Nanobody substitutions against an SGNH domain-containing protein

The target is an SGNH domain-containing protein: MFIVVYLLQALPSCIPDCVGTALAFTESGRPLRDIGDKLIIEDDFFARERIYEVEKRCRKCEIIDYFAVLADKEGHYLGYNPENNLMYLDREHHFNRFAKQRLQILYNRLAQEFESSKLFDHHEF

The starting nanobody, numbered sequentially along its chain: QVQLQESGGGLVQAGGSLRLSCTASGRTFSTNIMGWFRQAPGKDREFVAAINLLLGFTDNAGSVKGRFTISRDNAKNTVYLQMNSLKPEDTAVYYCAAGRGYRLKDIESYGYWGQGTQVTVSS

Modelled complex:
Amino acid sequence: MFIVVYLLQALPSCIPDCVGTALAFTESGRPLRDIGDKLIIEDDFFARERIYEVEKRCRKCEIIDYFAVLADKEGHYLGYNPENNLMYLDREHHFNRFAKQRLQILYNRLAQEFESSKLFDHHEF
Amino acid sequence: QVQLQESGGGLVQAGGSLRLSCTASGRTFSTNIMGWFRQAPGKDREFVAAINLLLGFTDNAGSVKGRFTISRDNAKNTVYLQMNSLKPEDTAVYYCAAGRGYRLKDIESYGYWGQGTQVTVSS
């Protein structure tokens, strides 16, 4: 029996009222990107290390890491997209539709790799 | 669980061009970035260029900006390094790398490496 277990990697937390803080910041007319990294708390280091340690001990585990589609080109997760100034979170700290559109890219890749695996499994050699 | 195969290296005159290819195979699901590093004799391995396979953004070392271009063909699990205006100082073994990280220039983001392909630029 072949089973793959997907492990979700940690993200930094948003500050308690990150949407309210972002809105207040932009009321002066400045683009959200000028806020830099002030909307997130860098609290994810130890959780990320724990997930990597689990993966090292688990041959059937794969890591899903949302940084792959949510971090900026410098490798920073900011809680928003600095190229279009759109937040990734709503007031309840759930991913909004803009984040979900980015996550869909990752899940589309997962679906494509799954379909490719099924095609190989059906071939007779 | 990811194998990388480079191709395209060789000998070329200064001012010339080469295109390197790197194809990934195996369990590539967690491979988010691919890139190229190089190592000249007696020197440390250095970053050349990399690409985020999901979003498509790239980064290049300052020494190769304007001359080298990285690109991808996700259907073939392949990245390319187009090297133009080659100089003798570009002579090195070029390694393809792949990783689950997200920091394109950080060598620790890359857990899988090819065997390397020699690029020699004669004056």

All structures and binding effects here are computed rather than measured.

Q: What do S to E at position 30 and L to W at position 54 do to the nanobody?

A: Predicted affinity is about the same, so the starting design remains the template, the best design so far. E30 trades a hydrogen bond to target E62 for a like charge near target E55, while W54 adds packing against target L106. The effects may cancel.

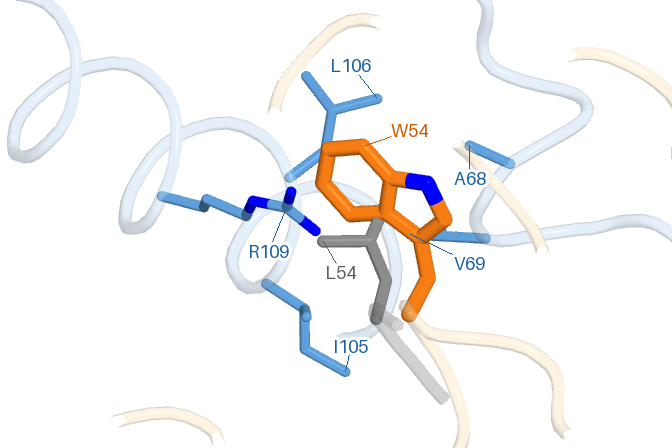
L to W at position 54, with the old side chain gray, the new one orange, and target A68, V69, L106 and R109 blue. In every panel, a dashed line is a polar contact in that particular model; the text counts only contacts that most of the models share.

Q: What about L to Y at position 55 with R to N at position 100?

A: This mutant is predicted to bind far more weakly, and cannot be placed reliably on the target. In the template, L55 touches target V69, while R100 meets target Y52 and forms a salt bridge with target E55. Disturbing either site could be responsible.

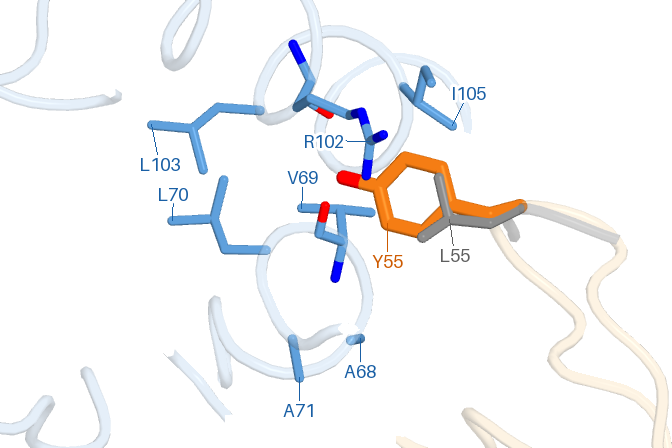
L to Y at position 55, overlaid on the template's pose, near target V69 and R102.

Q: How does S to N at position 30 fare with R to A at position 103?

A: The pair is expected to enhance affinity and is carried forward. N30 keeps the hydrogen bond to target E62, and position 103 shifts from target G75 to E74. The smaller alanine may let its loop settle, as binder Y102 gains a hydrogen bond to target D65, and binder L104 a backbone one to target K73.

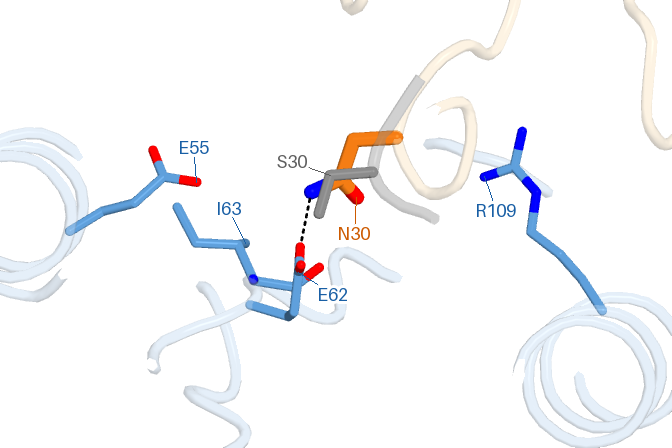
S to N at position 30, near target E55 and E62.

Q: What follows from F to K at position 29 and A to Q at position 103?

A: Predicted binding weakens. K29 forms a salt bridge with target E62 but gives up the ring's packing against target R109, L110 and E113. Q103 hydrogen-bonds to target H76, while binder N30 and L104 lose their hydrogen bonds. The gains apparently fall short of the losses.

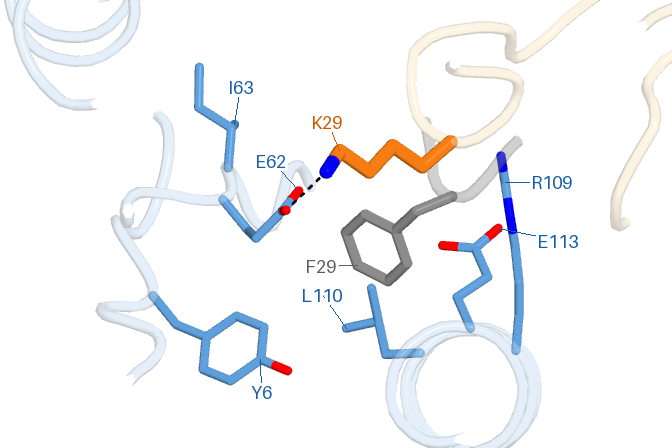
F to K at position 29, among target E62, R109, L110 and E113.

Q: What if L to R at position 54, R to K at position 100 and Y to K at position 102 are combined?

A: They are expected to reduce affinity sharply, and no dependable pose emerges. The template's L54 and Y102 cover largely nonpolar target surface, including F67, A68 and V69, which probably suits charges poorly. Its salt bridge from R100 to target E55 is also at risk.

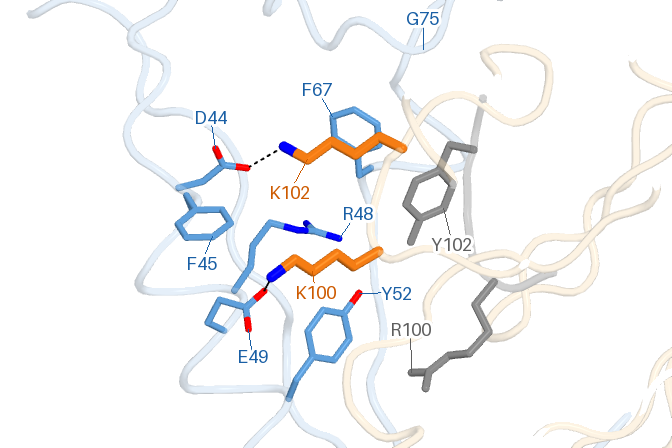
Y to K at position 102 and R to K at position 100, with target Y52 and F67.

Q: Does T to E at position 31 matter?

A: The mutant is predicted to bind more weakly. Both residues make the same backbone hydrogen bond to target R109, so the contacts leave this unexplained.

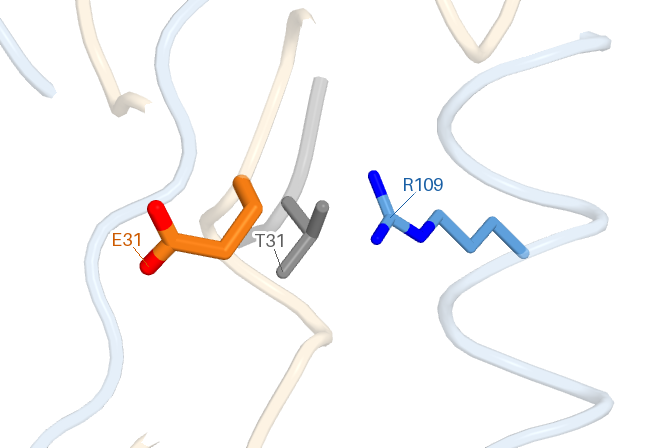
T to E at position 31, beside target R109.

Q: And D to P at position 59?

A: This substitution is expected to reduce affinity. D59 rests against target K73, whereas proline makes no lasting contact, and binder L104 also loses its backbone bond to that lysine. Proline's rigidity may disturb the fit there.

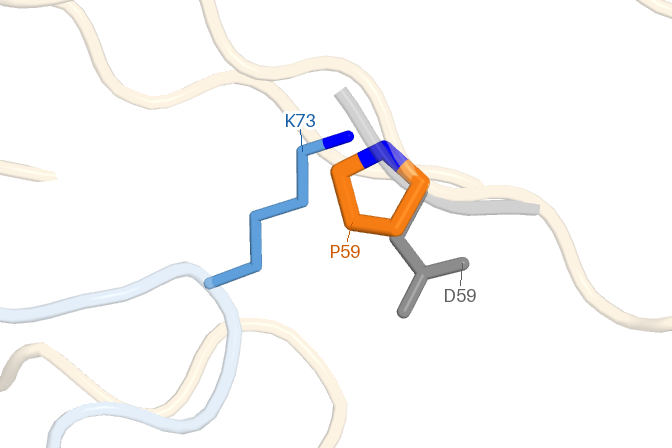
D to P at position 59, beside target K73.

Q: What does T to S at position 31 do?

A: Weaker binding is predicted. Binder positions 29 and 31 both lose their backbone hydrogen bonds to target R109, and N30 lets go of target E62. Threonine's extra methyl group may help shape this loop.

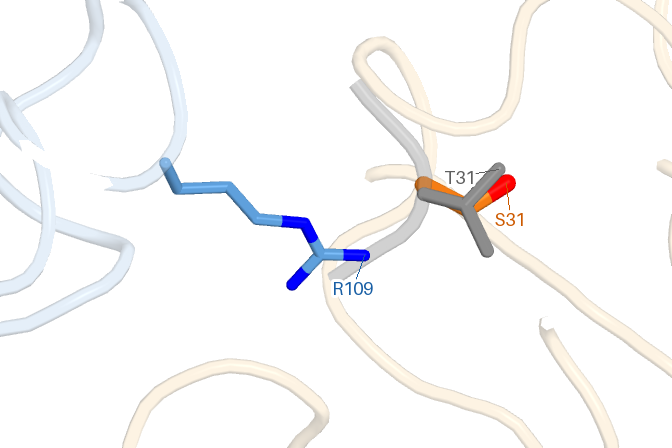
T to S at position 31, beside target R109.

Q: How about F to T at position 57?

A: This mutant is predicted to bind more tightly and becomes the template. The ring lies against target K73, which threonine only grazes, and binder F29 and T31 each lose a contact with target R109. These changes do not explain the gain.

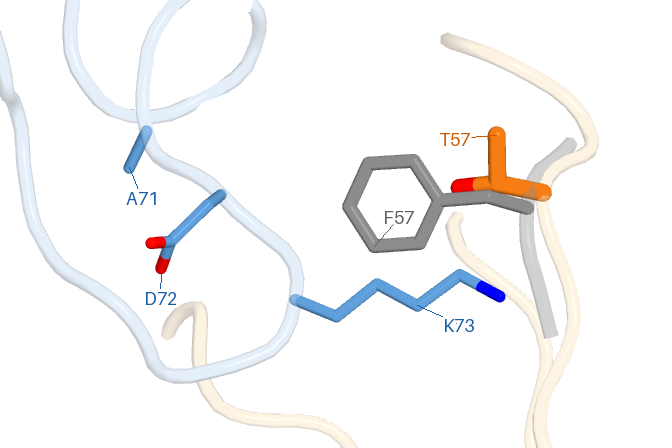
F to T at position 57, near target D72 and K73.

Q: What comes of T to I at position 31 with Y to T at position 102?

A: Expected affinity rises, and both substitutions stay. I31 restores the backbone bond to target R109. T102 gives up target D65 but keeps target F67 and A68 and adds A71, a nonpolar patch that may suit its methyl group. Neither substitution can be credited alone.

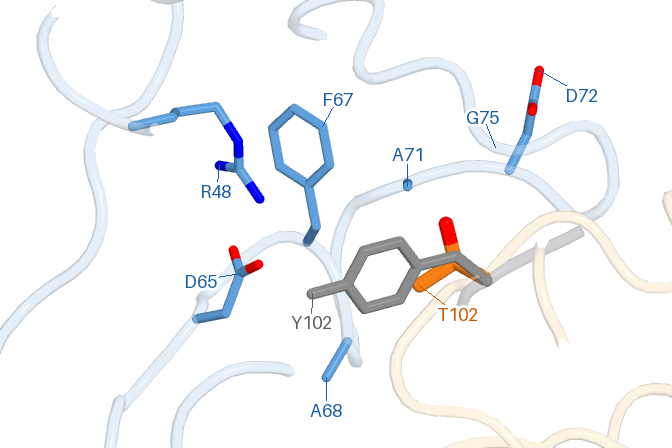
Y to T at position 102, near target D65, F67, A68 and A71.

Q: What happens with L to K at position 54, L to D at position 55 and L to D at position 104?

A: Binding is predicted to be far weaker, with no trustworthy pose. The three leucines cover target residues including V69, I105 and K73. Charged replacements are costly to shield from water, a likely reason for the drop.

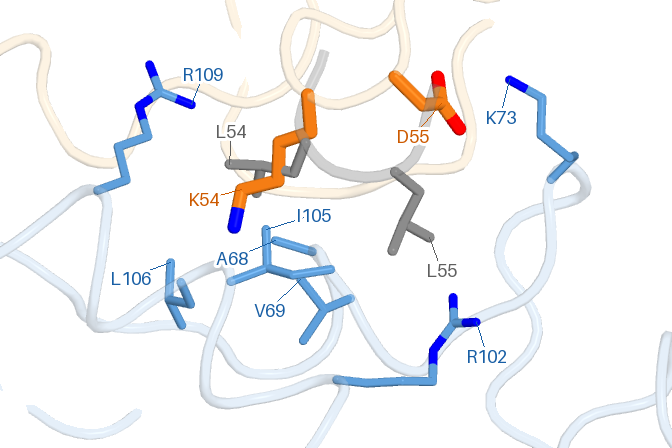
L to K at position 54 and L to D at position 55, with target V69, R102 and I105.

Q: What about L to M at position 55, R to H at position 100 and T to Q at position 102?

A: Together they are expected to reduce affinity greatly. M55 adds contact with target I105, but H100 loses the salt bridge to target E55, and Q102 no longer covers target A68. Histidine, shorter and mostly neutral, is probably a poor stand-in for arginine.

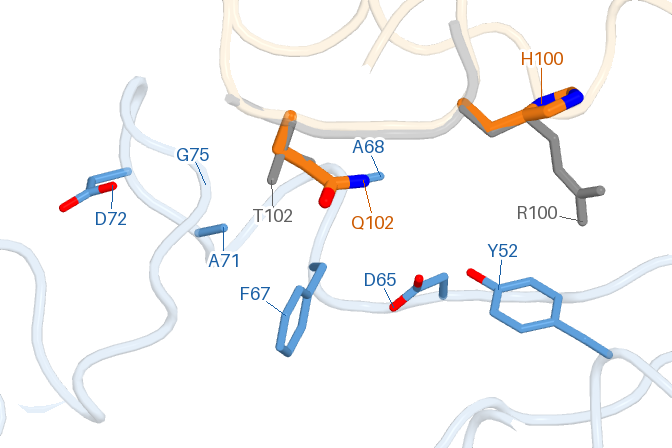
T to Q at position 102 and R to H at position 100, near target Y52, F67 and A71.

Q: How do T to I at position 102 and L to E at position 104 compare with the template?

A: The mutant is predicted to bind much more weakly. I102 exchanges target A71 for G75. Despite its opposite charge, E104 only brushes target K73, losing leucine's packing and backbone bond. Binder L55 also leaves target V69 and R102, suggesting a wider shift.

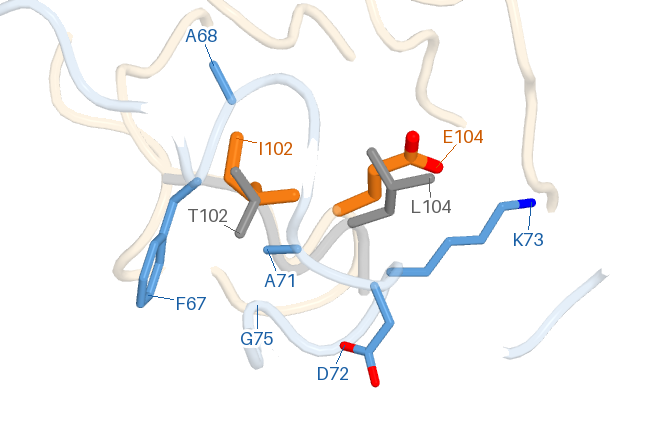
T to I at position 102 and L to E at position 104, near target F67, K73 and G75.

Q: What is the effect of L to F at position 54 and L to W at position 55?

A: Predicted affinity falls. F54 reaches target L106 and W55 reaches target I105, but binder N32 loses a hydrogen bond to target R109, and binder L104 its packing against target K73. Two large rings together may displace other contacts.

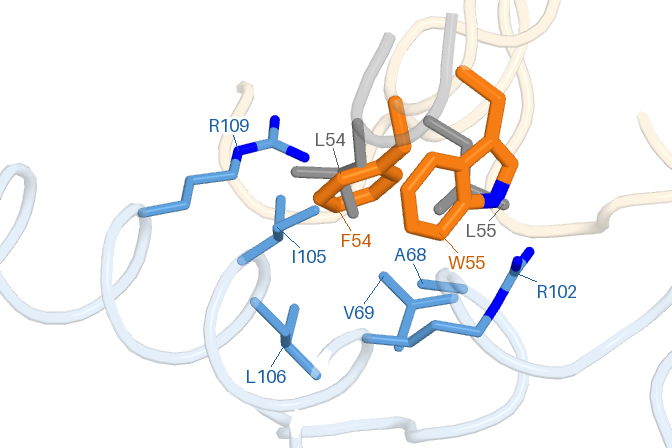
L to F at position 54 and L to W at position 55, near target V69, I105 and L106.

Q: And F to L at position 29, N to V at position 30 and L to V at position 53?

A: The trio is expected to enhance affinity and enters the template. L29 keeps target E62, L110 and E113, and swaps packing against target Y6 for R109. V30 drops the hydrogen bond to target E62, and V53 hardly reaches the target. The benefit may be indirect, since binder R27 gains a salt bridge to target E55 and binder R100 now leans on target Y52.

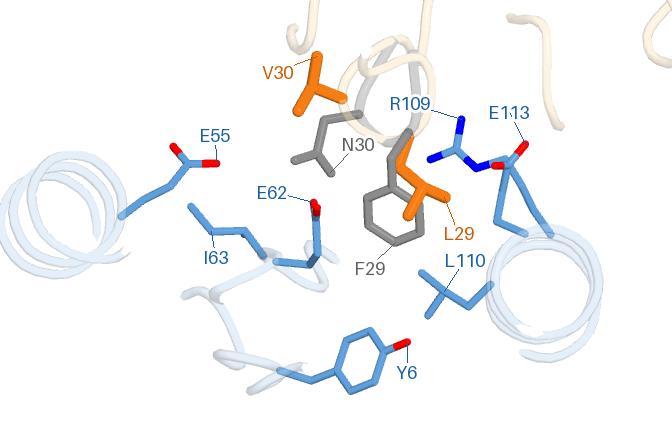
F to L at position 29 and N to V at position 30, near target E62, R109 and L110.

Q: Does L to Q at position 55 make a difference?

A: Expected affinity is essentially unchanged, so the template keeps leucine. Q55 still touches target V69 and hydrogen-bonds to target R102 and the backbone of target A68 and A71. Those bonds may just repay the cost of burying an amide.

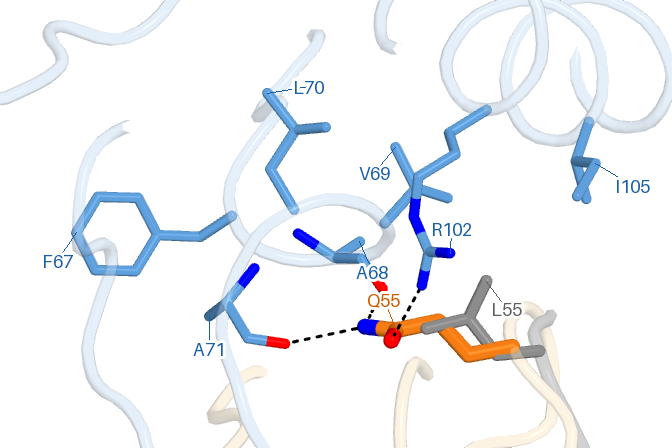
L to Q at position 55, near target A68, V69, A71 and R102.

Q: What does N to Y at position 52 bring?

A: Far weaker binding is predicted. Asparagine hydrogen-bonds to the backbone of target A68, while tyrosine bonds to that of target D72 and K73. Its bulk seems to shift the binder, whose L29 and I31 lose their bonds to target R109 as binder R72 nears that like charge.

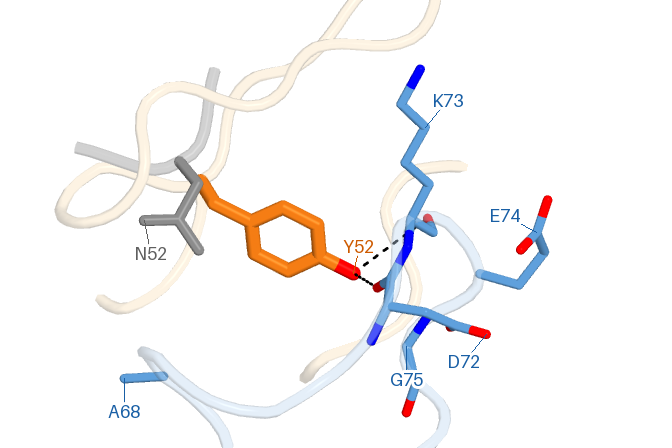
N to Y at position 52, near target A68, D72 and K73.

Q: How does R to D at position 27 fare with T to M at position 102?

A: The pair is expected to reduce affinity steeply. D27 loses the salt bridges to target E55 and E62, acids that would tend to repel it. M102 keeps threonine's contacts and adds target G75, so the charge reversal is the likelier cause, though it is not tested alone.

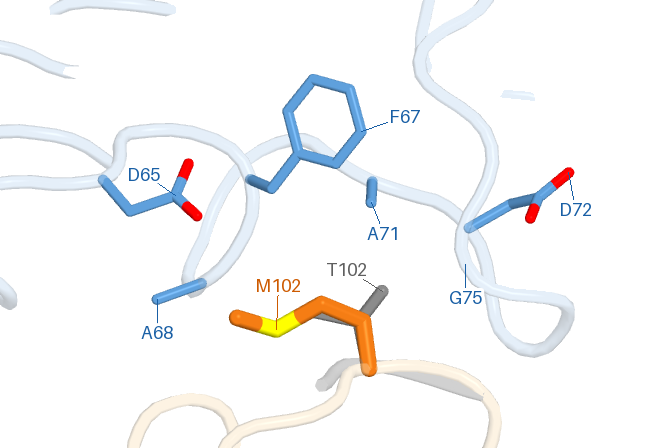
T to M at position 102, near target F67, A68, A71 and G75.

The best design overall, predicted to bind far more tightly than the start, carries L29, V30, I31, V53, T57, T102 and A103: QVQLQESGGGLVQAGGSLRLSCTASGRTLVINIMGWFRQAPGKDREFVAAINVLLGTTDNAGSVKGRFTISRDNAKNTVYLQMNSLKPEDTAVYYCAAGRGTALKDIESYGYWGQGTQVTVSS

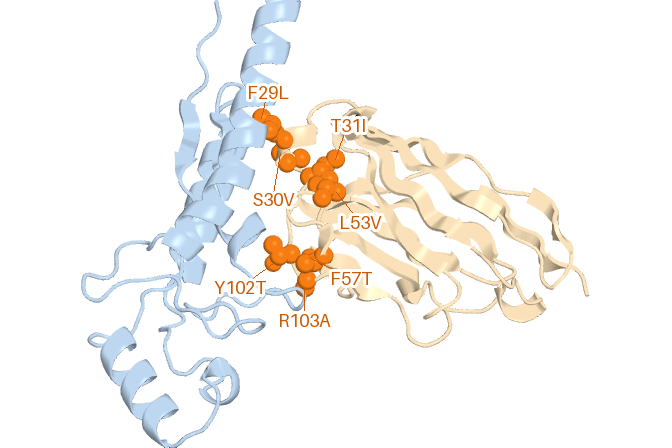
The final complex, with the target pale blue, the binder pale orange and side chains that differ from the start as orange spheres.

What does this target want from a binder? The predictions favor arginines at binder positions 27 and 100, facing the acidic patch of target E55 and E62. They favor nonpolar side chains at 29, against target L110, at 54, against target A68, V69 and I105, and at 104, against target K73, which binder D59 also holds. Position 55 accepts leucine or glutamine. Compact residues complete the modelled interface, with isoleucine at 31 beside target R109, asparagine at 52 bonding to the target backbone, threonine at 57 and 102, and alanine at 103.

The predictions disfavor tyrosine at 52, proline at 59, and serine or glutamate at 31. On the less direct evidence of combined substitutions, they also argue against replacing either arginine, putting charges at 29, 54, 55, 102 or 104, and placing large rings at 54 and 55 together.